User: The target is a plant ATP synthase mitochondrial F1 complex assembly factor 1, possibly just one domain: MKTKLYHLLEHRAADCRYFVIPVWKGSGYTTMFMQVQMPHILFTGLEDYKARGTQAAPYFTVSHYKEFAETKDLVLIRGDIVFVNKLTDSEAKWLLETAQSFYLNDTRYKLVERFNKKTSEFDFKDVLRALDMPVM
The starting binder is a nanobody: QVQLQESGGGLVQAGGSLRLSCAASGTSLSPIDMGWYRQAPGKERELVAGILTIGFAFYADSVKSRFTISRDNAKNTVYLQMNSLKPEDTAVYYCAAREFKGRFETYWGQGTQVTVSS

Here is the predicted structure of the unmutated complex.
């Protein structure tokens, strides 16, 4: 990713460390709990995290490498799928791109801020609507 | 290295209350998610309550509405208020922190015994 976008992500992630993202599974969705401590992003099953807390293993981890940020205007990104039976390659790629869209799009980022700063006012249905997913 | 020390355990009659404390040294807890866990003899260690750095708390179903987790970042301490205690709450209670710094590391306290008599 371009260095300027990485810096925006890093700045916003320092202010807002958590989010929730639905991953479509055909007949419904499962919700991922996102935890950000740059240069790292962790994705854990939300129900797993609620059941196990800090002992829940992430399903998907993302690492950023800044070695070429100043010389080549480039930040390298590596995603590691920890449990391949929980997330496919395409689901993990979609999840990362979707997380980036919530942090880098100004309208979508308002939902991230609400989750972190006004959690009692947060409504997950607004995330579903932002992703054009069924709201039940 | 993070060191966690629990205190506040003891013997209490059913219906009573206890407040557990988890004091940390070696690092600040403010950027770290915390949890309380318990283990009864012959059982697996289970989550009791967790708290995010933003103050959002979540609980095991068995303790919901009776227990309250809180954090005081100024004192580098996490608390577990336990009300309406039952004999089945008898266990060793552990506080835990998980830090990601290239690798996942979970830090555990030594544990504090809670015994609830009928």
């Amino acid at each position: 990713m371009k260095t300027k976008l990485y810096h925006l992500l890093e700045h916003r992630a320092a202010d807002c460390r958590y989010f929730v993202i639905p991953v479509w599974k055909g007949s419904g969705y499962t919700t991922m709990f996102m935890q950000v401590q740059m240069p790292h992003i962790l994705f854990t099953g939300l129900e797993d995290y609620k059941a196990r807390g800090t002992q829940a293993a992430p399903y998907f981890t993302v690492s950023h490498y800044k070695e070429f940020a100043e010389t080549k205007d480039l930040v390298l990104i590596r995603g590691d799928i920890v449990f391949v039976n929980k997330l496919t390659d395409s689901e993990a790629k979609w999840l990362l791109e979707t997380a980036q869209s919530f942090y880098l799009n100004d309208t979508r980022y308002k939902l991230v801020e609400r989750f972190n700063k006004k959690t009692s006012e947060f409504d997950f249905k607004d995330v579903l609507r932002a992703l054009d997913m069924p709201v039940m | 290295q993070v060191q966690l020390q629990e205190s506040g355990g003891g013997l209490v009659q059913a219906g009573g209350s206890l407040r557990l404390s988890c004091a940390a040294s070696g690092t600040s807890l403010s950027p770290i998610d915390m949890g309380w866990y318990r283990q009864a003899p012959g059982k697996e260690r289970e989550l009791v309550a967790g708290i995010l750095t933003i103050g959002f708390a979540f609980y095991a179903d068995s303790v919901k509405s009776r227990f309250t987790i809180s954090r005081d970042n100024a004192k580098n301490t996490v608390y577990l208020q336990m009300n309406s205690l039952k004999p089945e709450d008898t266990a060793v209670y552990y506080c835990a922190a998980r830090e990601f710094k290239g690798r996942f590391e979970t830090y555990w306290g030594q544990g504090t015994q809670v015994t609830v008599s009928s």
Where do they meet?

Model: The target offers strands carrying Y18, F33, Q35 to Q37, H40 and L42, helices carrying Y49, K50 and N116, and loops carrying R17, G53 to Q55 and P58. The nanobody uses all three CDR loops and some framework. Numbering is sequential along each chain, with no antibody scheme. Every structure and binding outcome here is a model's prediction, with nothing measured.

User: What do the binder mutations P31K, I54N and F100L do? P31 in CDR1 makes a backbone hydrogen bond to target R17, I54 in CDR2 touches target Y18, and F100 in CDR3 touches target H40.

Model: This design underperforms the start in silico. L100 reaches target Q35 to Q37 and L42, and N54 bonds to the backbone of target N116. However, the R17 bond disappears and binder F104 leaves target P58, which may outweigh those gains.

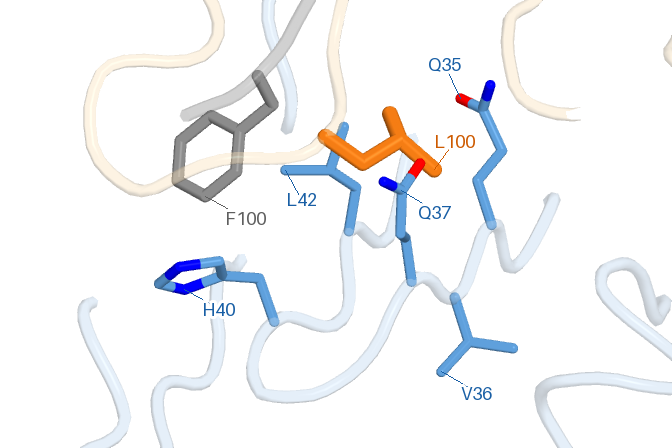
F100L near target Q35 to Q37, H40 and L42, with the old side chain gray, the new orange and the target blue. Here and below, any dashes link polar atoms that lie close in one sampled model; some don't hold up in repeat predictions, and the text doesn't count them.

User: And D33F, R98H and G102H? D33 in CDR1 hydrogen-bonds to target Y18. In CDR3, R98 bonds to the backbone of target T54 and A56, while G102 grazes target H40.

Model: The modelled interface deteriorates sharply, and no reliable binding arrangement emerges. Rings replacing two hydrogen-bonding residues and a glycine may crowd the site.

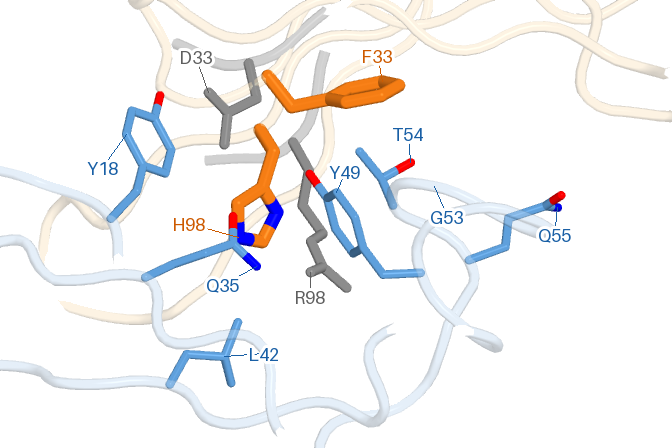
D33F and R98H with target Y18, Q35, Y49 and T54.

User: What about P31T, F100T and F104I? Beyond the contacts already described, F104 in CDR3 rests against target L42 and P58.

Model: It is a poorer predicted binder. T31 has no stable partner, T100 bonds through its backbone to target R17, and I104 meets target Q37 and L42. Binder L52 and F58 also lose contacts, suggesting a looser fit.

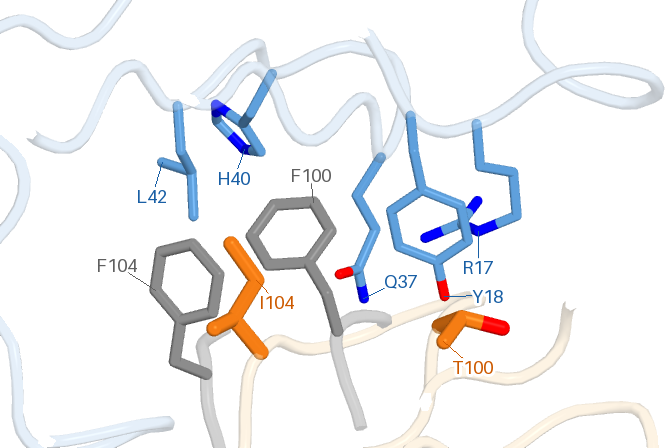
F100T and F104I near target R17, Q37 and L42, with the old binder superimposed on the new pose.

User: How does F58R fare alone? This CDR2 phenylalanine lies against target Y49, K50 and G53.

Model: It comes out far behind in the prediction. R58 hydrogen-bonds to Y49 but leaves K50 and G53, and the binder shifts, separating its D33 from target Y18. A positive charge probably sits badly beside a lysine.

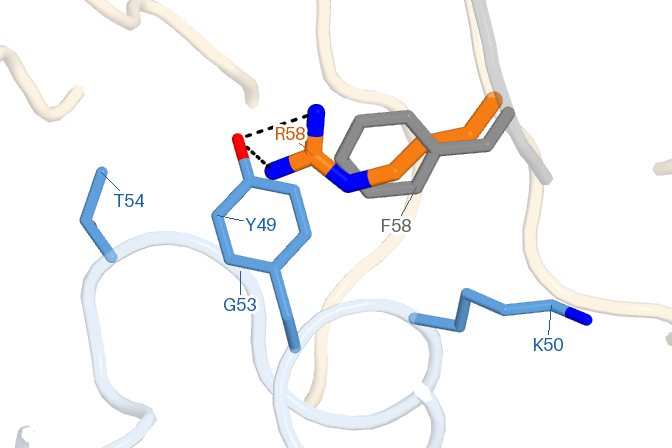
F58R beside target Y49, K50 and G53.

User: Suppose the design combines F58Y, F100E and F104L, replacing the rings on target Y49, H40 and L42 respectively?

Model: That is expected to hurt badly. Y58 keeps the old contacts and E100 forms a salt bridge with target R17, but L104 finds no steady partner. Drawing CDR3 toward R17 may disturb its packing, though no mutation is isolated.

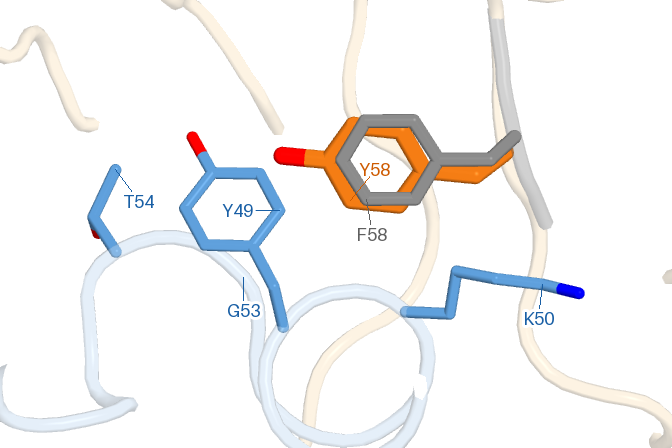
F58Y beside target Y49, K50 and G53.

User: What of T53N, F58L and T106N? T53 in CDR2 hydrogen-bonds to target R17 and Y18, F58 covers the Y49 patch, and T106 in CDR3 brushes target T54.

Model: The prediction is about level, so the start remains the current lead. N53 still bonds to Y18, L58 retains target Y49 and K50, and N106 skims target Q55. A new backbone bond from binder G102 to target H40 may offset small losses.

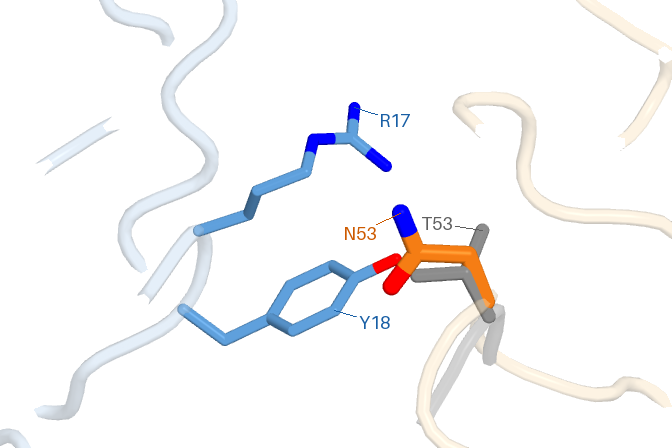
T53N with target R17 and Y18.

User: What happens with D33G, which removes a side chain bonded to target Y18?

Model: The design underperforms in silico. The nanobody docks differently, with G33 only just reaching target F83. The aspartate may help set the orientation, or glycine may make the loop too flexible.

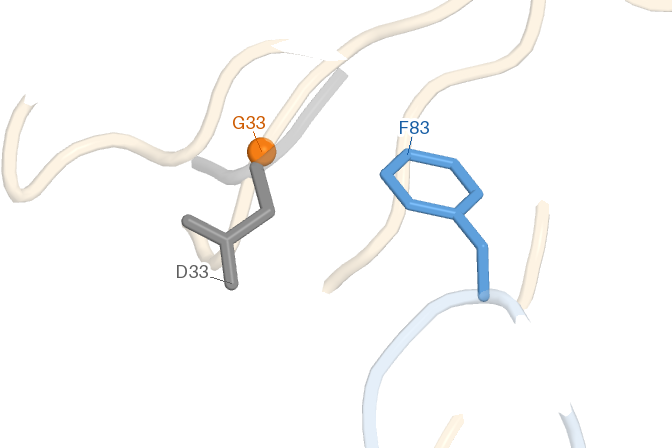
D33G near target F83, with the old binder superimposed on the new pose.

User: And D33E, L52M and I54L? All three original residues touch target Y18, and L52 in CDR2 also meets target F33 and Y49.

Model: The modelled interface deteriorates. In a different pose, E33 pairs with target R17, M52 leaves F33 and Y49, and L54 moves to target Q35 and L42. Even conservative swaps seem able to unsettle the fit around Y18.

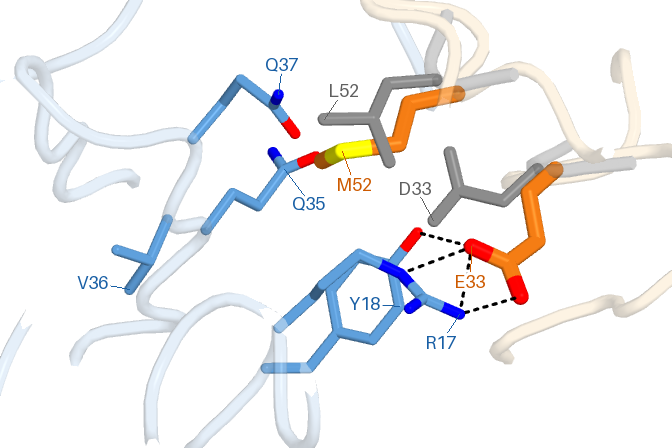
L52M and D33E near target R17, Y18 and Q35, with the old binder superimposed on the new pose.

User: How about I54V, F56A and F100Y? I54 sits on target Y18, F56 in CDR2 hardly reaches target T119, and F100 lies on target H40.

Model: This is a much poorer predicted binder, with no trustworthy pose. Trimming two CDR2 side chains may remove useful nonpolar surface, but the added hydroxyl could also matter.

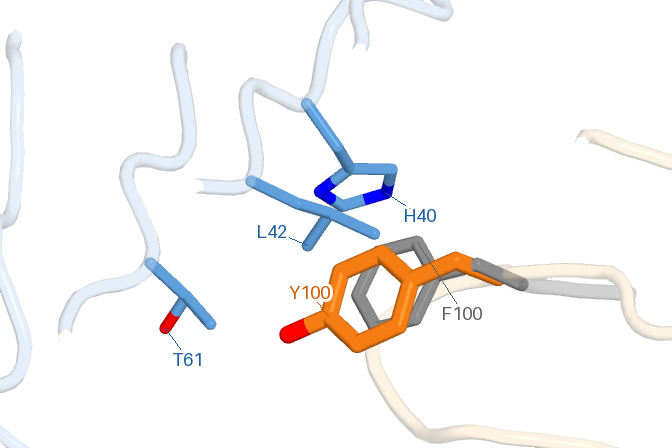
F100Y with target H40, L42 and T61.

User: What about T53D, F56W and R103I? T53 bonds to target R17 and Y18, F56 grazes target T119, and R103 in CDR3 has no consistent partner.

Model: This design outperforms the start in silico and becomes the current lead. D53 forms a salt bridge with R17 and still bonds to Y18, while W56 spreads over target F33, Y49 and K50. I103 stays uninvolved. Binder I32, F100 and G102 gain backbone bonds, though binder D33 leaves Y18. Charge pairing and the larger ring are plausible causes, neither tested alone.

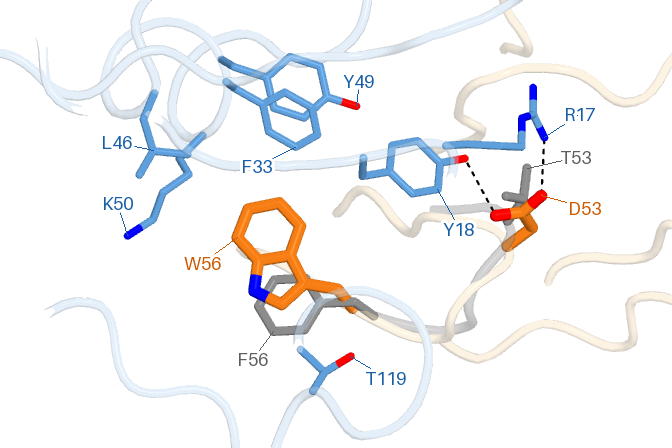
T53D and F56W with target R17, Y18, F33, Y49 and K50.

User: On that lead, what does F58Y do alone? F58 still touches target Y49, K50 and G53.

Model: It comes out behind in the prediction. Y58 keeps those partners, but binder D33, L52 and I54 lose target Q35, Y49 and N116 respectively. The hydroxyl may nudge its neighbours, though its own contacts explain little.

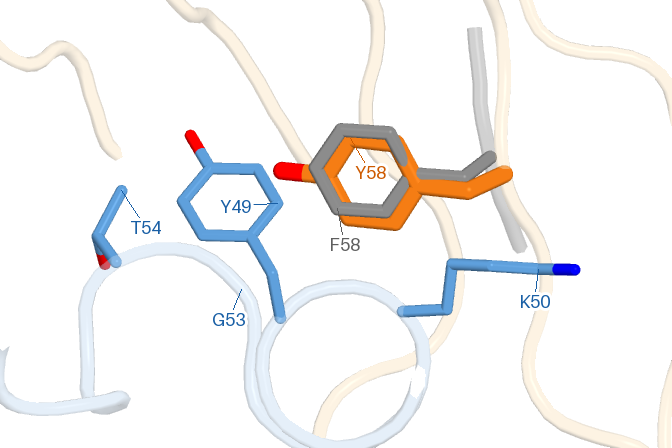
F58Y against target Y49, K50 and G53.

User: And L52Y, A96Q and F104L? L52 nestles among target Y18, F33 and Y49, A96 in CDR3 skims target T54, and F104 touches target L42.

Model: The design underperforms severely in silico and yields no dependable pose. Tyrosine may be too large for that aromatic cluster, although the other mutations could contribute.

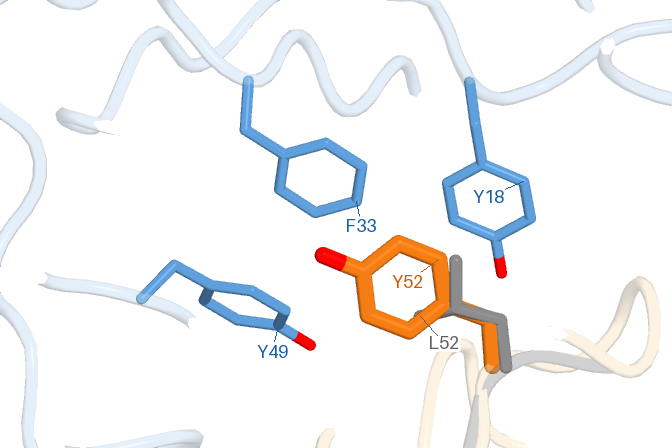
L52Y with target Y18, F33 and Y49, the variant superimposed on the earlier design's pose.

User: What about just I54L? The isoleucine now contacts target Y18 and N116.

Model: It is expected to hurt greatly. L54 keeps Y18 but loses N116, and framework L47 leaves target G53. The two side chains are isomers, so shape probably matters, though these small losses hardly explain so large a drop.

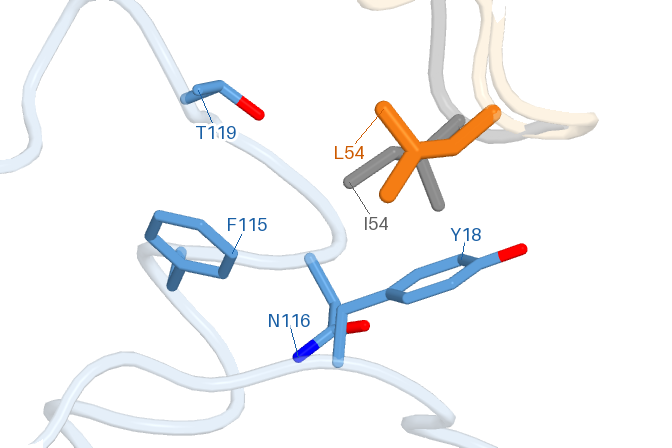
I54L with target Y18, F115, N116 and T119.

User: How do I32F, G102Y and F104Y fare? I32 in CDR1 touches target R17, Q35 and Q37 and makes a backbone bond to target Y18. G102 bonds to target H40, and F104 meets target L42.

Model: The modelled interface deteriorates heavily. Neither F32 nor Y102 holds a contact, and Y104 merely brushes target A57 and P58. The added bulk probably prevents the close approach that backbone bonds need.

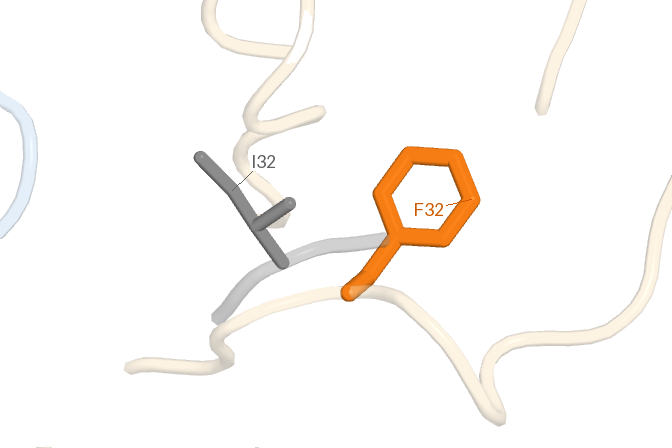
I32F, with the old binder superimposed on the new pose and no target residue near enough to draw.

User: And F104L by itself, replacing the ring on target L42?

Model: It is a better predicted binder and becomes the current lead. L104 keeps L42 and adds target P58, although binder L52 loses target Y49. Leucine may fit this nonpolar spot more neatly. Its earlier appearances in poorer designs show how a group can mask a useful mutation.

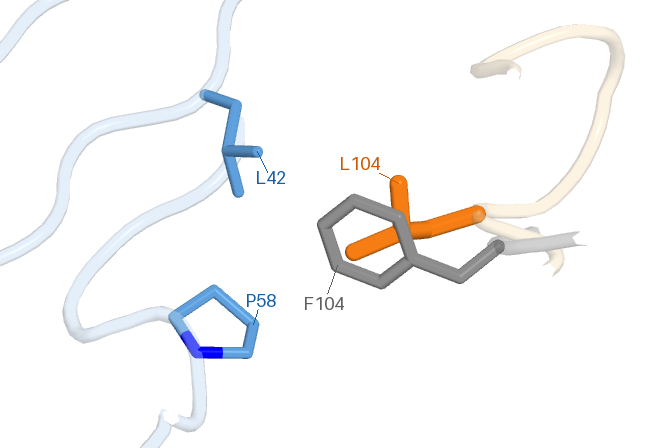
F104L with target L42 and P58.

User: What about I32V, F58Y and R98T? I32 bonds to target Y18 and touches target Q35 and Q37, F58 covers the Y49 patch, and R98 hydrogen-bonds to target Q35 and T54.

Model: This design comes out ahead in the prediction and takes over as the current lead. V32 keeps the Y18 backbone bond, Y58 the same patch, and T98 a bond to T54. Binder F100 gains target Q35 and V36, perhaps using space freed by the smaller residues, though CDR1 loses backbone bonds to target R17. Since F58Y alone was unfavorable earlier, it may be tolerated here without helping.

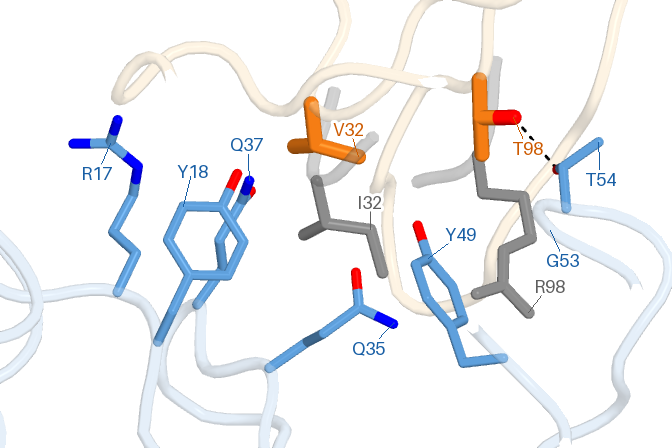
I32V and R98T with target Y18, Q35, Q37 and T54.

User: And Y58P, F100Y and L104F? Y58 lies along target Y49, K50 and G53, F100 spans target Q35 to Q37, H40 and L42, and L104 touches L42.

Model: The result is a far poorer predicted binder. P58 hardly reaches the helix, Y100 retains only Q37, and F104 stays on L42. Lost packing at both binder positions 58 and 100 is the likely cost.

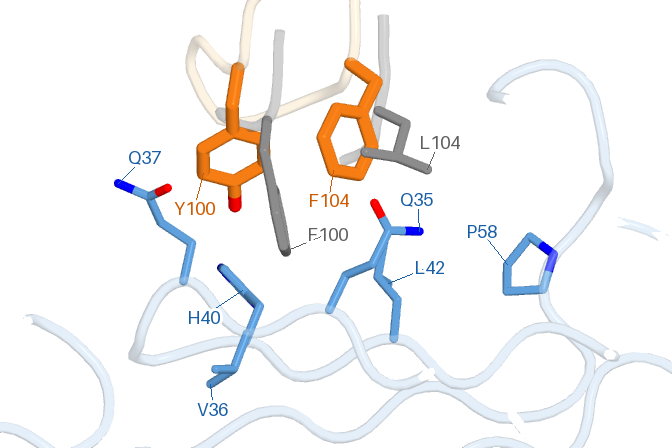
F100Y and L104F with target Q37, H40, L42 and P58.

User: What do V32I, G102S and L104A do? V32 bonds to target Y18, G102 grazes target H40, and L104 rests on target L42.

Model: They are expected to hurt. I32 keeps the bond and S102 settles against H40, but A104 scarcely reaches L42, and framework W108 leaves target Q55. Alanine is probably too short, although it is not tested alone.

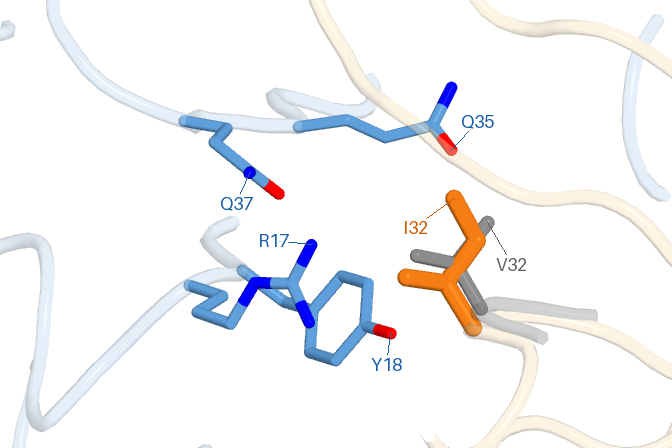
V32I with target R17, Y18, Q35 and Q37.

User: Which design is best overall?

Model: The current lead, carrying I32V, T53D, F56W, F58Y, R98T, R103I and F104L. It far outperforms the start in silico, with a confidently modelled interface.

Its sequence is: QVQLQESGGGLVQAGGSLRLSCAASGTSLSPVDMGWYRQAPGKERELVAGILDIGWAYYADSVKSRFTISRDNAKNTVYLQMNSLKPEDTAVYYCAATEFKGILETYWGQGTQVTVSS

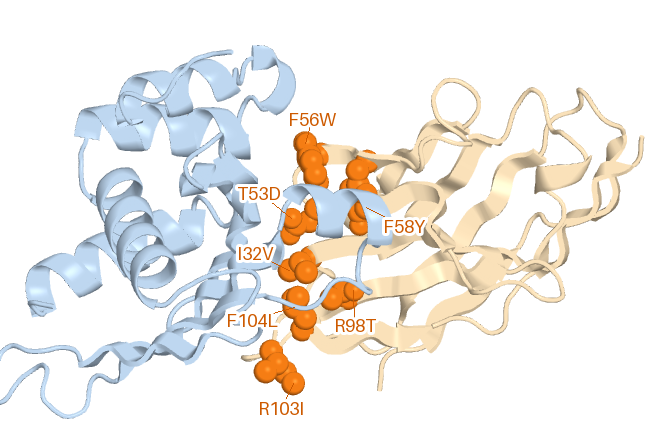
The final complex, with the target pale blue, the binder pale orange and side chains changed from the start as orange spheres.

User: So what does this target want from a binder?

Model: The predictions favor a close fit around target Y18, using a backbone bond from binder 32, leucine at 52, isoleucine at 54, and an aspartate at 53 that also pairs with target R17. Along the target's Y49 helix, they favor tryptophan at binder 56, an uncharged, sizeable side chain at 58, and D33, which ends up bonded to Y49.

On the target's strands, they favor binder F100 across Q35 to L42, with leucine at 104 beside it. Binder T98, T106 and framework Y37 hydrogen-bond to target T54, while framework L47 and W108 pack nearby.

Among single mutations, the predictions disfavor arginine at binder 58, glycine at 33 and leucine at 54. On weaker evidence from grouped mutations, they also argue against large rings at 32, 33, 52 and 102, proline at 58, alanine at 104, and replacing F100.